# A minibinder against a bacterial HEPN domain

The target was a bacterial HEPN domain-containing protein. Its site was a largely hydrophobic helical surface bordered by loops. All structures and binding outcomes here were computed, and none was measured.

Target sequence: MTKYVPSKIELNGALDHIYYEISQLAMTMVESKNPIINNALVESRLIHVRALLDFFQKTNRTRSKGVELDDVLSSDYGFPAQQVGIPSEYQERLNKDLAHLTYSRSRRLPSDKPWPHDQVIVPVLKHACHFADHLISSYLPQNCPEKLNEWKGLADR

Starting minibinder, 69 residues: MDDDDDDDYEFYFSTLRYFIKLAENNSDGDGDDDEELEKLEKEAKKVTKDGNFDDFLRIIFKILRFIKP

A model of the two together, with the target as the first chain:
């Protein structure tokens, strides 16, 4: 079995992408009266949620034929994998509906809330605050101090 | 810098209004929280006009603290 061990350069470079995912999630919490643009905003927001849930919740990298792939995990920074706490119904909808046509997607009633922000988006953003707290105390001072000010803006301190 | 920056301000202010609304809906109606949220909203509008995205995002995350899990 071949394990993937990210280099320091890879770890520090990935922080820019994680910051991007967090900032884009926060900044796409807006509605548009144009239904095509609004659908694109919803889909963009959900792509960012899915990426961040994978980052925070996966304990192990994906494997293909005995080789670990290059997934970026919060545990790579010493922040343990843990559930963000969104309801399992919405996690299943993210996995099932975002990337695939399904009959369950077409059966949803108009009265169903597509994605309740307080149950899906806000928990992810709050978990990101705790990750930022971890980074500024336990990773960045020794490994990438030039990113401290940026991540302090997201920290709960 | 004679581009139409009003579109950038509108997007920032719409995002800001959305987070303020979430925080007000989750508050217990205490007047101290409402005053702090009002101060944060004014600060966010000011940094938007200064063009500082990182400061705007920082204030959004301060507002996030008022939204209950």
């Amino acid at each position: 079995m071949t394990k993937y061990v990210p280099s320091k350069i890879e770890l520090n470079g990935a922080l820019d992408h994680i910051y991007y995912e967090i900032s884009q999630l926060a900044m796409t919490m807006v509605e548009s009266k144009n239904p095509i643009i609004n659908n694109a905003l919803v889909e963009s927001r959900l792509i960012h949620v899915r990426a961040l849930l994978d980052f925070f919740q996966k304990t192990n990298r994906t494997r293909s034929k005995g080789v670990e792939l290059d997934d970026v995990l919060s545990s790579d920074y010493g922040f343990p994998a843990q559930q963000v706490g969104i309801p399992s119904e919405y996690q299943e909808r993210l996995n099932k509906d975002l990337a695939h046509l399904t009959y369950s997607r077409s059966r949803r009633l108009p009265s169903d809330k597509p994605w309740p922000h307080d149950q899906v988006i806000v928990p992810v953003l709050k978990h990101a605050c705790h990750f930022a707290d971890h980074l500024i105390s336990s990773y960045l001072p020794q490994n990438c101090p030039e990113k401290l000010n940026e991540w302090k803006g997201l920290a709960d301190r | 810098m004679d581009d139409d920056d009003d579109d950038d301000y509108e997007f920032y202010f719409s995002t800001l209004r959305y987070f303020i609304k979430l925080a007000e809906n989750n508050s217990d109606g205490d007047g101290d929280d409402d005053e702090e949220l009002e101060k944060l909203e004014k600060e966010a509008k000011k940094v938007t006009k200064d063009g500082n995205f990182d400061d705007f995002l920082r204030i959004i995350f301060k507002i996030l603290r008022f939204i209950k899990p």

Binder helix 1 lay along target Met27, Met29 and Val30, while helix 3 reached target Ile22, Leu125 and Leu154. Each step was compared with the parent sequence, the best design up to that point. Mutations always refer to the binder.

## The two contact helices

In step 1, p.Ser14Gly with p.Leu57Trp was predicted to destabilize the complex. Ser14 had touched target Val30, and Leu57 had rested against target Tyr19, Ser23 and Leu154. The variant could not be placed reliably. Glycine may have loosened the helix, or tryptophan crowded the interface.

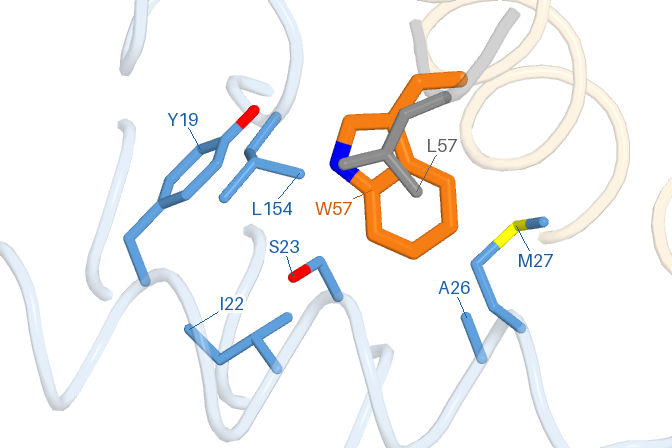
The p.Leu57Trp site with target Tyr19, Ser23 and Leu154, showing the old side chain in gray, the new in orange and target residues in blue. Here and below, any dashes link polar atoms that lie close in one sampled model; the text follows the consensus of the predictions, so the two can differ.

Step 2, p.Tyr12Leu with p.Arg65Met, appeared neutral in the predictions and was not kept. Leucine preserved the contact with target Met27. Methionine gave up arginine's salt bridge to target Asp156 and hydrogen bond to Ala155, but packed against Cys129, perhaps in compensation.

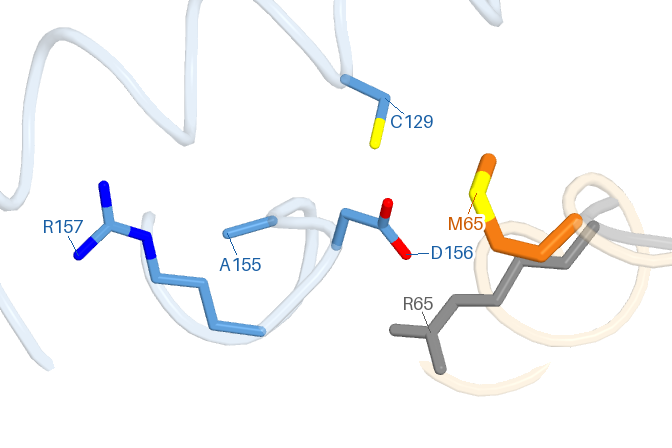
The p.Arg65Met site with target Cys129, Ala155 and Asp156.

Given p.Tyr18Pro and p.Phe61Leu in step 3, the parent sequence remained the better predicted binder. Tyr18 had hydrogen-bonded to target His117, and Phe61 had nestled among target Ile22, Cys129 and Leu154. No trustworthy arrangement emerged. Proline disrupts helices and leucine fills less space, so either could have been responsible.

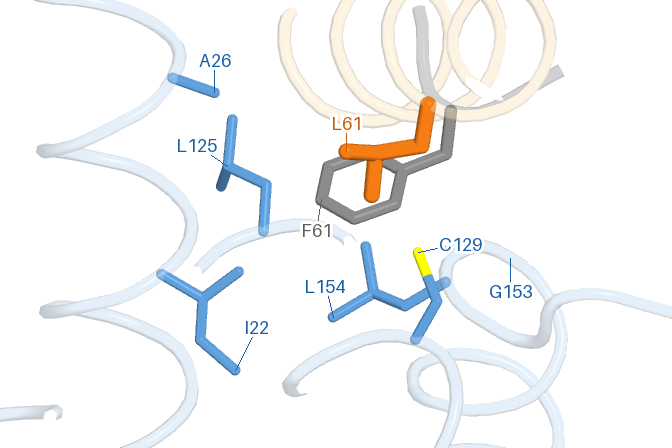
The p.Phe61Leu site with target Ile22, Cys129 and Leu154.

Consider step 4, p.Tyr18Gln with p.Pro69Val: it helped predicted binding, and both mutations were carried forward. Glutamine stayed against target Met29 but hydrogen-bonded to Glu31 instead of His117. Proline had only grazed target Lys126, whereas valine packed against Asp118, Val122 and Lys126. Either the new polar partner or a better-seated tail could explain the gain.

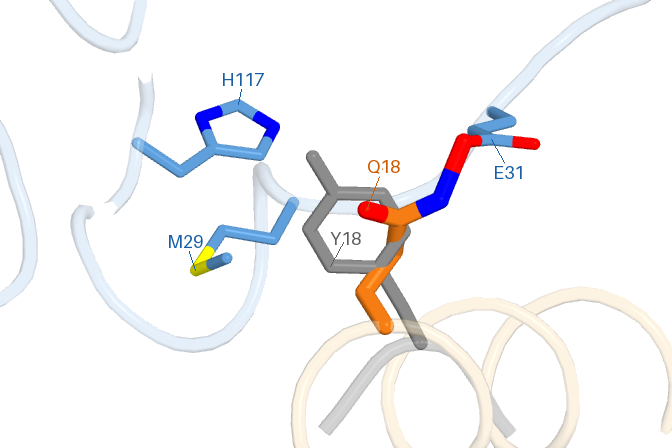
The p.Tyr18Gln site with target Met29, Glu31 and His117.

## Helix 3 and the surface around target Leu125

Introducing p.Phe61Val and p.Leu64Tyr in step 5 sharply lowered predicted affinity. Phe61 had filled its hydrophobic pocket and Leu64 had lain against target Leu125 and Lys126, but the variant had no credible binding position. Shrinking one side chain while enlarging its neighbour plausibly spoiled the fit.

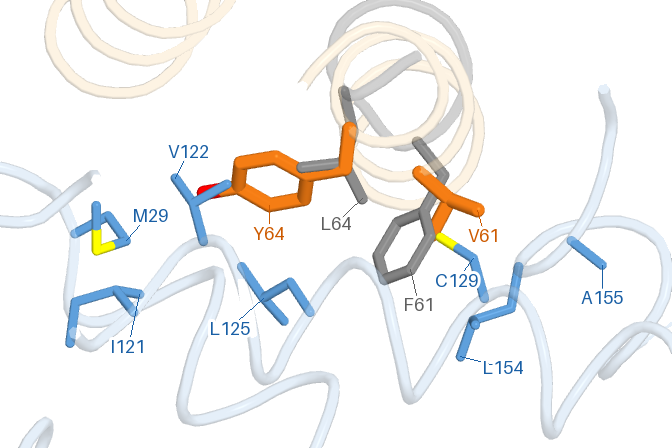
The p.Leu64Tyr and p.Phe61Val sites with target Val122, Leu125, Cys129 and Leu154.

The outcome of step 6, p.Phe53Tyr with p.Leu64Ile, was a more stable modelled complex, which became the parent sequence. Tyrosine reached target Met27, where phenylalanine had no longer made steady contact, and isoleucine kept leucine's partners. Binder Leu57 and Ile60 also gained Met27, and Phe61 gained target Ala26. Closer packing of helix 3 apparently outweighed lost hydrogen bonds to target Glu31.

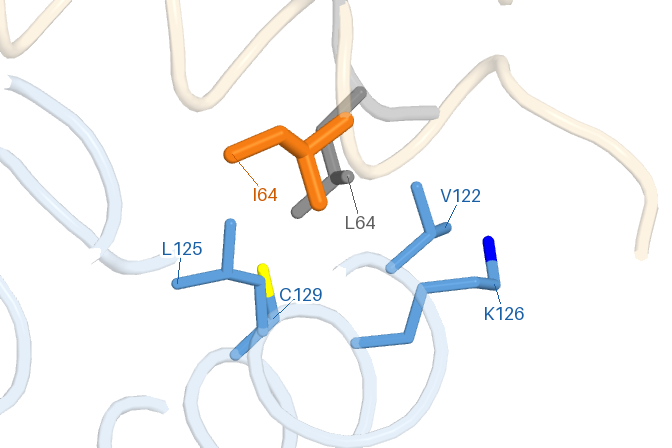
The p.Leu64Ile site with target Leu125 and Lys126.

According to the predictions, p.Phe56Met with p.Ile64Phe in step 7 severely compromised binding. No dependable complex was found. Phe56 had merely brushed target Met27, so the likelier cause was a ring too bulky for isoleucine's place against target Leu125 and Lys126.

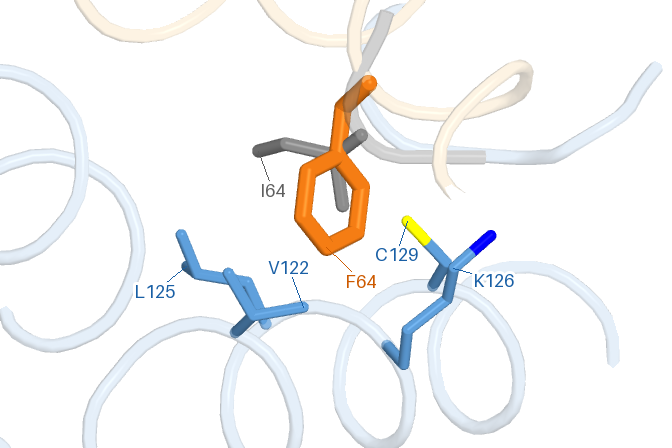
The p.Ile64Phe site with target Leu125 and Lys126.

Against step 8, p.Phe19Ile with p.Ile64Lys, the parent sequence was by far the better predicted binder. The variant's placement was again uncertain. Isoleucine removed a ring that had covered target Ala26, Met29 and Leu125, while lysine brought positive charge beside target Leu125 and Lys126. Both changes plausibly hurt.

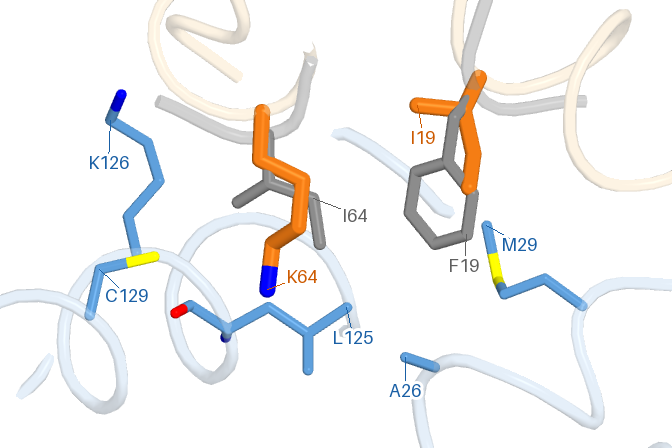
The p.Ile64Lys and p.Phe19Ile variant laid onto the earlier design's pose, with target Ala26, Met29, Leu125 and Lys126.

## The rim of the interface

Take step 9, p.Arg65Ser with p.Val69Phe: it hurt predicted binding badly. By then Arg65 formed a salt bridge with target Asp133 and hydrogen bonds to the backbone of Cys129 and Leu154. Serine, probably too short, only skimmed target Lys126 and Asp156. Phenylalanine also replaced valine's packing on target Val122 with glancing contacts.

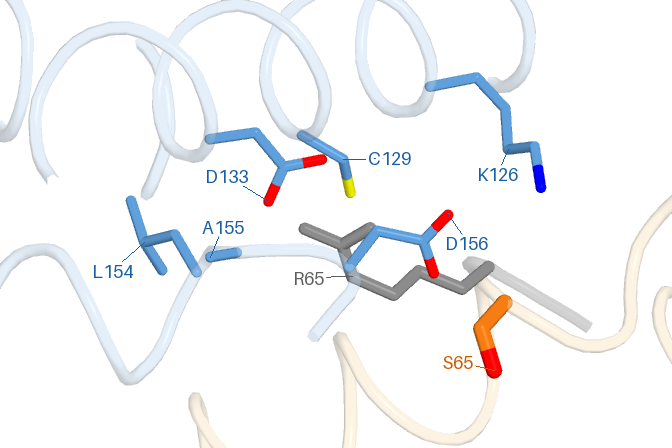
The p.Arg65Ser site with target Cys129, Asp133, Leu154 and Asp156.

Introducing p.Thr15Val and p.Ile67Thr in step 10 left predicted affinity about the same, and the parent sequence stayed. Valine lost threonine's hydrogen bond to the backbone of target Met27 but packed against Met27 and Val30. Thr67 retained the contact with target Val122 and the main-chain hydrogen bond to Lys126, which needs no particular side chain.

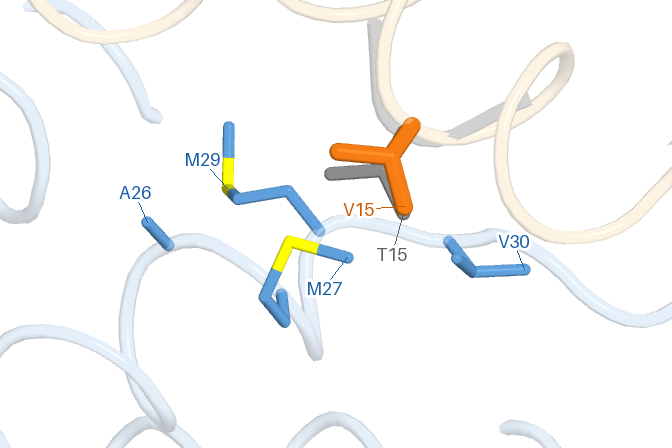
The p.Thr15Val site with target Met27, Met29 and Val30.

The outcome of step 11, p.Gln18Phe with p.Phe56Tyr, was a less stable modelled complex. Phe18 kept target Met29 and added His117, but binder Leu22 lost His117, and Leu57 lost target Tyr19. Position 56 stayed at the fringe of target Met27. The new ring at 18 may simply have displaced an existing contact.

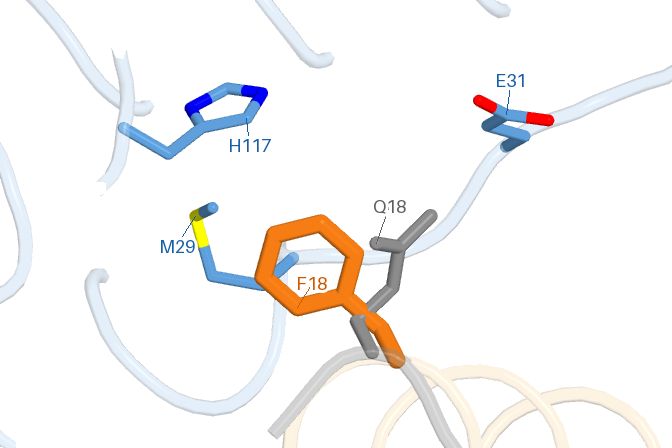
The p.Gln18Phe site with target Met29, Glu31 and His117.

In the calculations, p.Ser14Met with p.Arg65Lys in step 12 appeared to compromise binding. Methionine touched target Val30 as serine had. Lysine paired with target Asp156 instead of Asp133 and lost arginine's bonds to Cys129 and Leu154. Positive charge alone seemed unable to reproduce the contacts of arginine's broad guanidinium group.

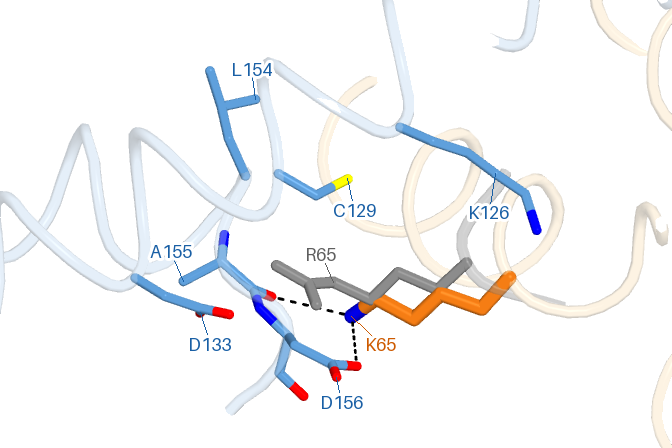
The p.Arg65Lys site with target Cys129, Asp133, Leu154 and Asp156.

## The hydrophobic centre and the target Met29–Glu31 loop

With p.Phe61Leu and p.Val69Ile on offer in step 13, the parent sequence remained much the stronger predicted binder. Leucine held target Cys129 and Leu154 but no longer reached Ile22, Ala26 or Leu125. Ile69 added target Pro123 and Lys126 to its contacts, so the underfilled pocket at 61 was the more likely cause.

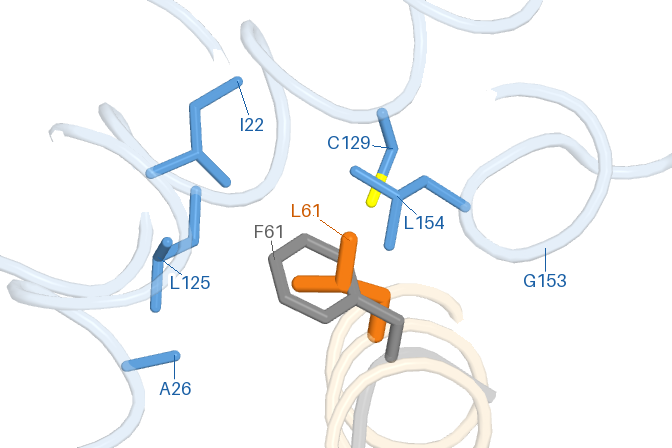
The p.Phe61Leu site with target Ile22, Ala26, Leu125, Cys129 and Leu154.

Now consider step 14, p.Phe11Leu with p.Ile60Leu: it greatly weakened predicted binding. Leu11 kept target Val30 but lost Leu41, and position 60 moved from target Met27 to Ala26. Binder Thr15 also lost its hold on Met27, suggesting that these conservative changes had shifted helix 1.

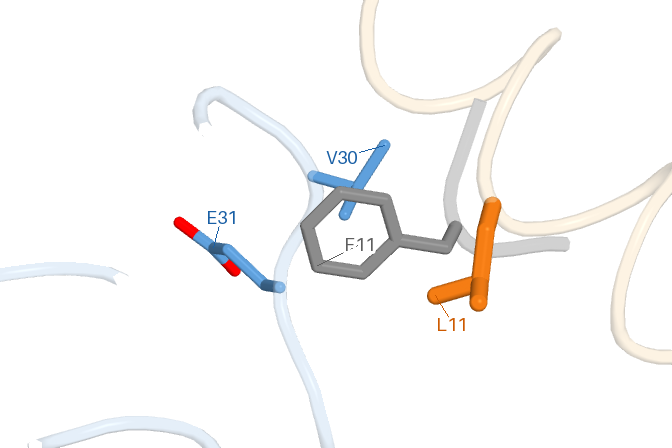
The p.Phe11Leu site with target Val30 and Glu31, the old binder laid onto the new pose.

Introducing p.Thr15Asn and p.Phe19Trp in step 15 raised predicted affinity, and both were carried forward. Threonine had hydrogen-bonded to the backbone of target Met27, whereas asparagine's amide also engaged that of Ala26 and Met29. Tryptophan preserved phenylalanine's packing and added a bond to the Ala26 backbone, presumably through its indole NH. Together they seemed to satisfy exposed main-chain groups amid a hydrophobic surface, although binder Ile64 lost touch with target Lys126.

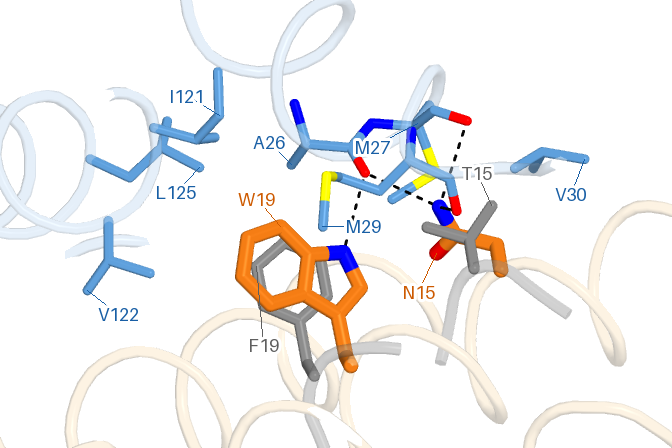
The p.Thr15Asn and p.Phe19Trp sites with target Ala26, Met27, Met29 and Leu125.

The outcome of step 16, p.Tyr12Ser with p.Ile60Val, was a far less stable modelled complex. Position 12 left target Met27 for Glu31, while position 60 still only grazed Ala26. Binder Asn15 lost its bonds to target Ala26 and Met27. Without a large side chain at 12, helix 1 may have slid out of position.

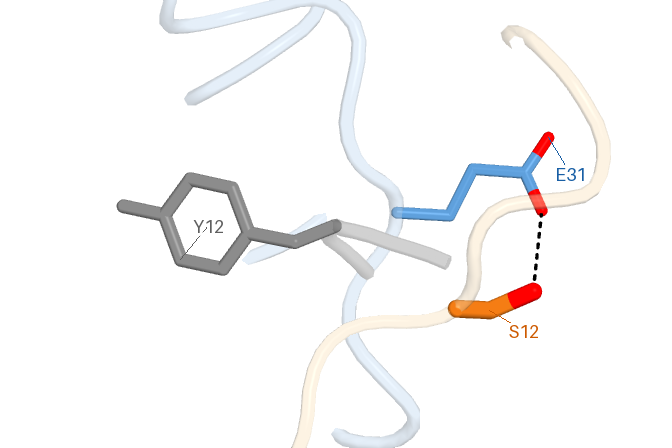
The p.Tyr12Ser site with target Glu31, the old binder laid onto the new pose.

Step 17, p.Ser14Glu with p.Phe56His, appeared neutral for predicted binding and was not adopted. Glutamate rested against target Val30, which serine had only brushed, and histidine kept phenylalanine's contact with target Met27. Both positions seemed peripheral enough to accept these polar side chains.

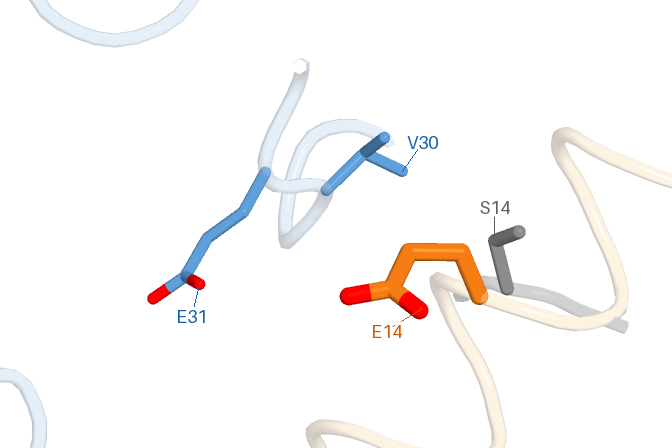
The p.Ser14Glu site with target Val30 and Glu31.

## What this target wants

The best design came from step 15 and combined p.Thr15Asn, p.Tyr18Gln, p.Phe19Trp, p.Phe53Tyr, p.Leu64Ile and p.Pro69Val. Its interface was modelled with confidence, and its predicted binding far exceeded that of the start.

Final sequence: MDDDDDDDYEFYFSNLRQWIKLAENNSDGDGDDDEELEKLEKEAKKVTKDGNYDDFLRIIFKIIRFIKV

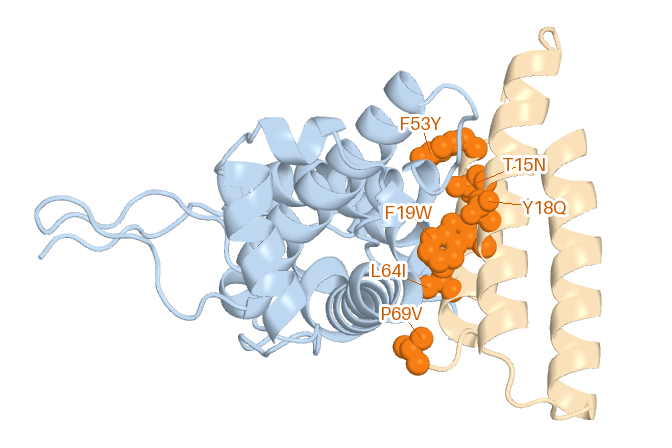
The final complex, with the target pale blue, the binder pale orange and side chains that differ from the start as orange spheres.

Mutations came in pairs, so preferences at single positions remained inferences. On binder helix 3, the predictions favored Phe61 filling the pocket between target Ile22, Ala26, Leu125, Cys129 and Leu154, flanked by Leu57 and a medium-sized aliphatic residue at 64. They also favored Tyr53 and Ile60 near target Met27 and Ala26, and Val69 against target Val122. Arg65 suited the polar rim better than lysine or serine, though methionine was tolerated early on.

On helix 1, they favored hydrophobic packing combined with hydrogen bonds to the target backbone, supplied by Asn15 and Trp19. Phe11 and a large side chain at 12 covered target Val30 and Met27, with Gln18 at the edge.

The predictions argued against shrinking binder positions 11, 19 or 61, placing a ring or lysine at 64, putting serine at 12 or tryptophan at 57, and adding glycine or proline within helix 1.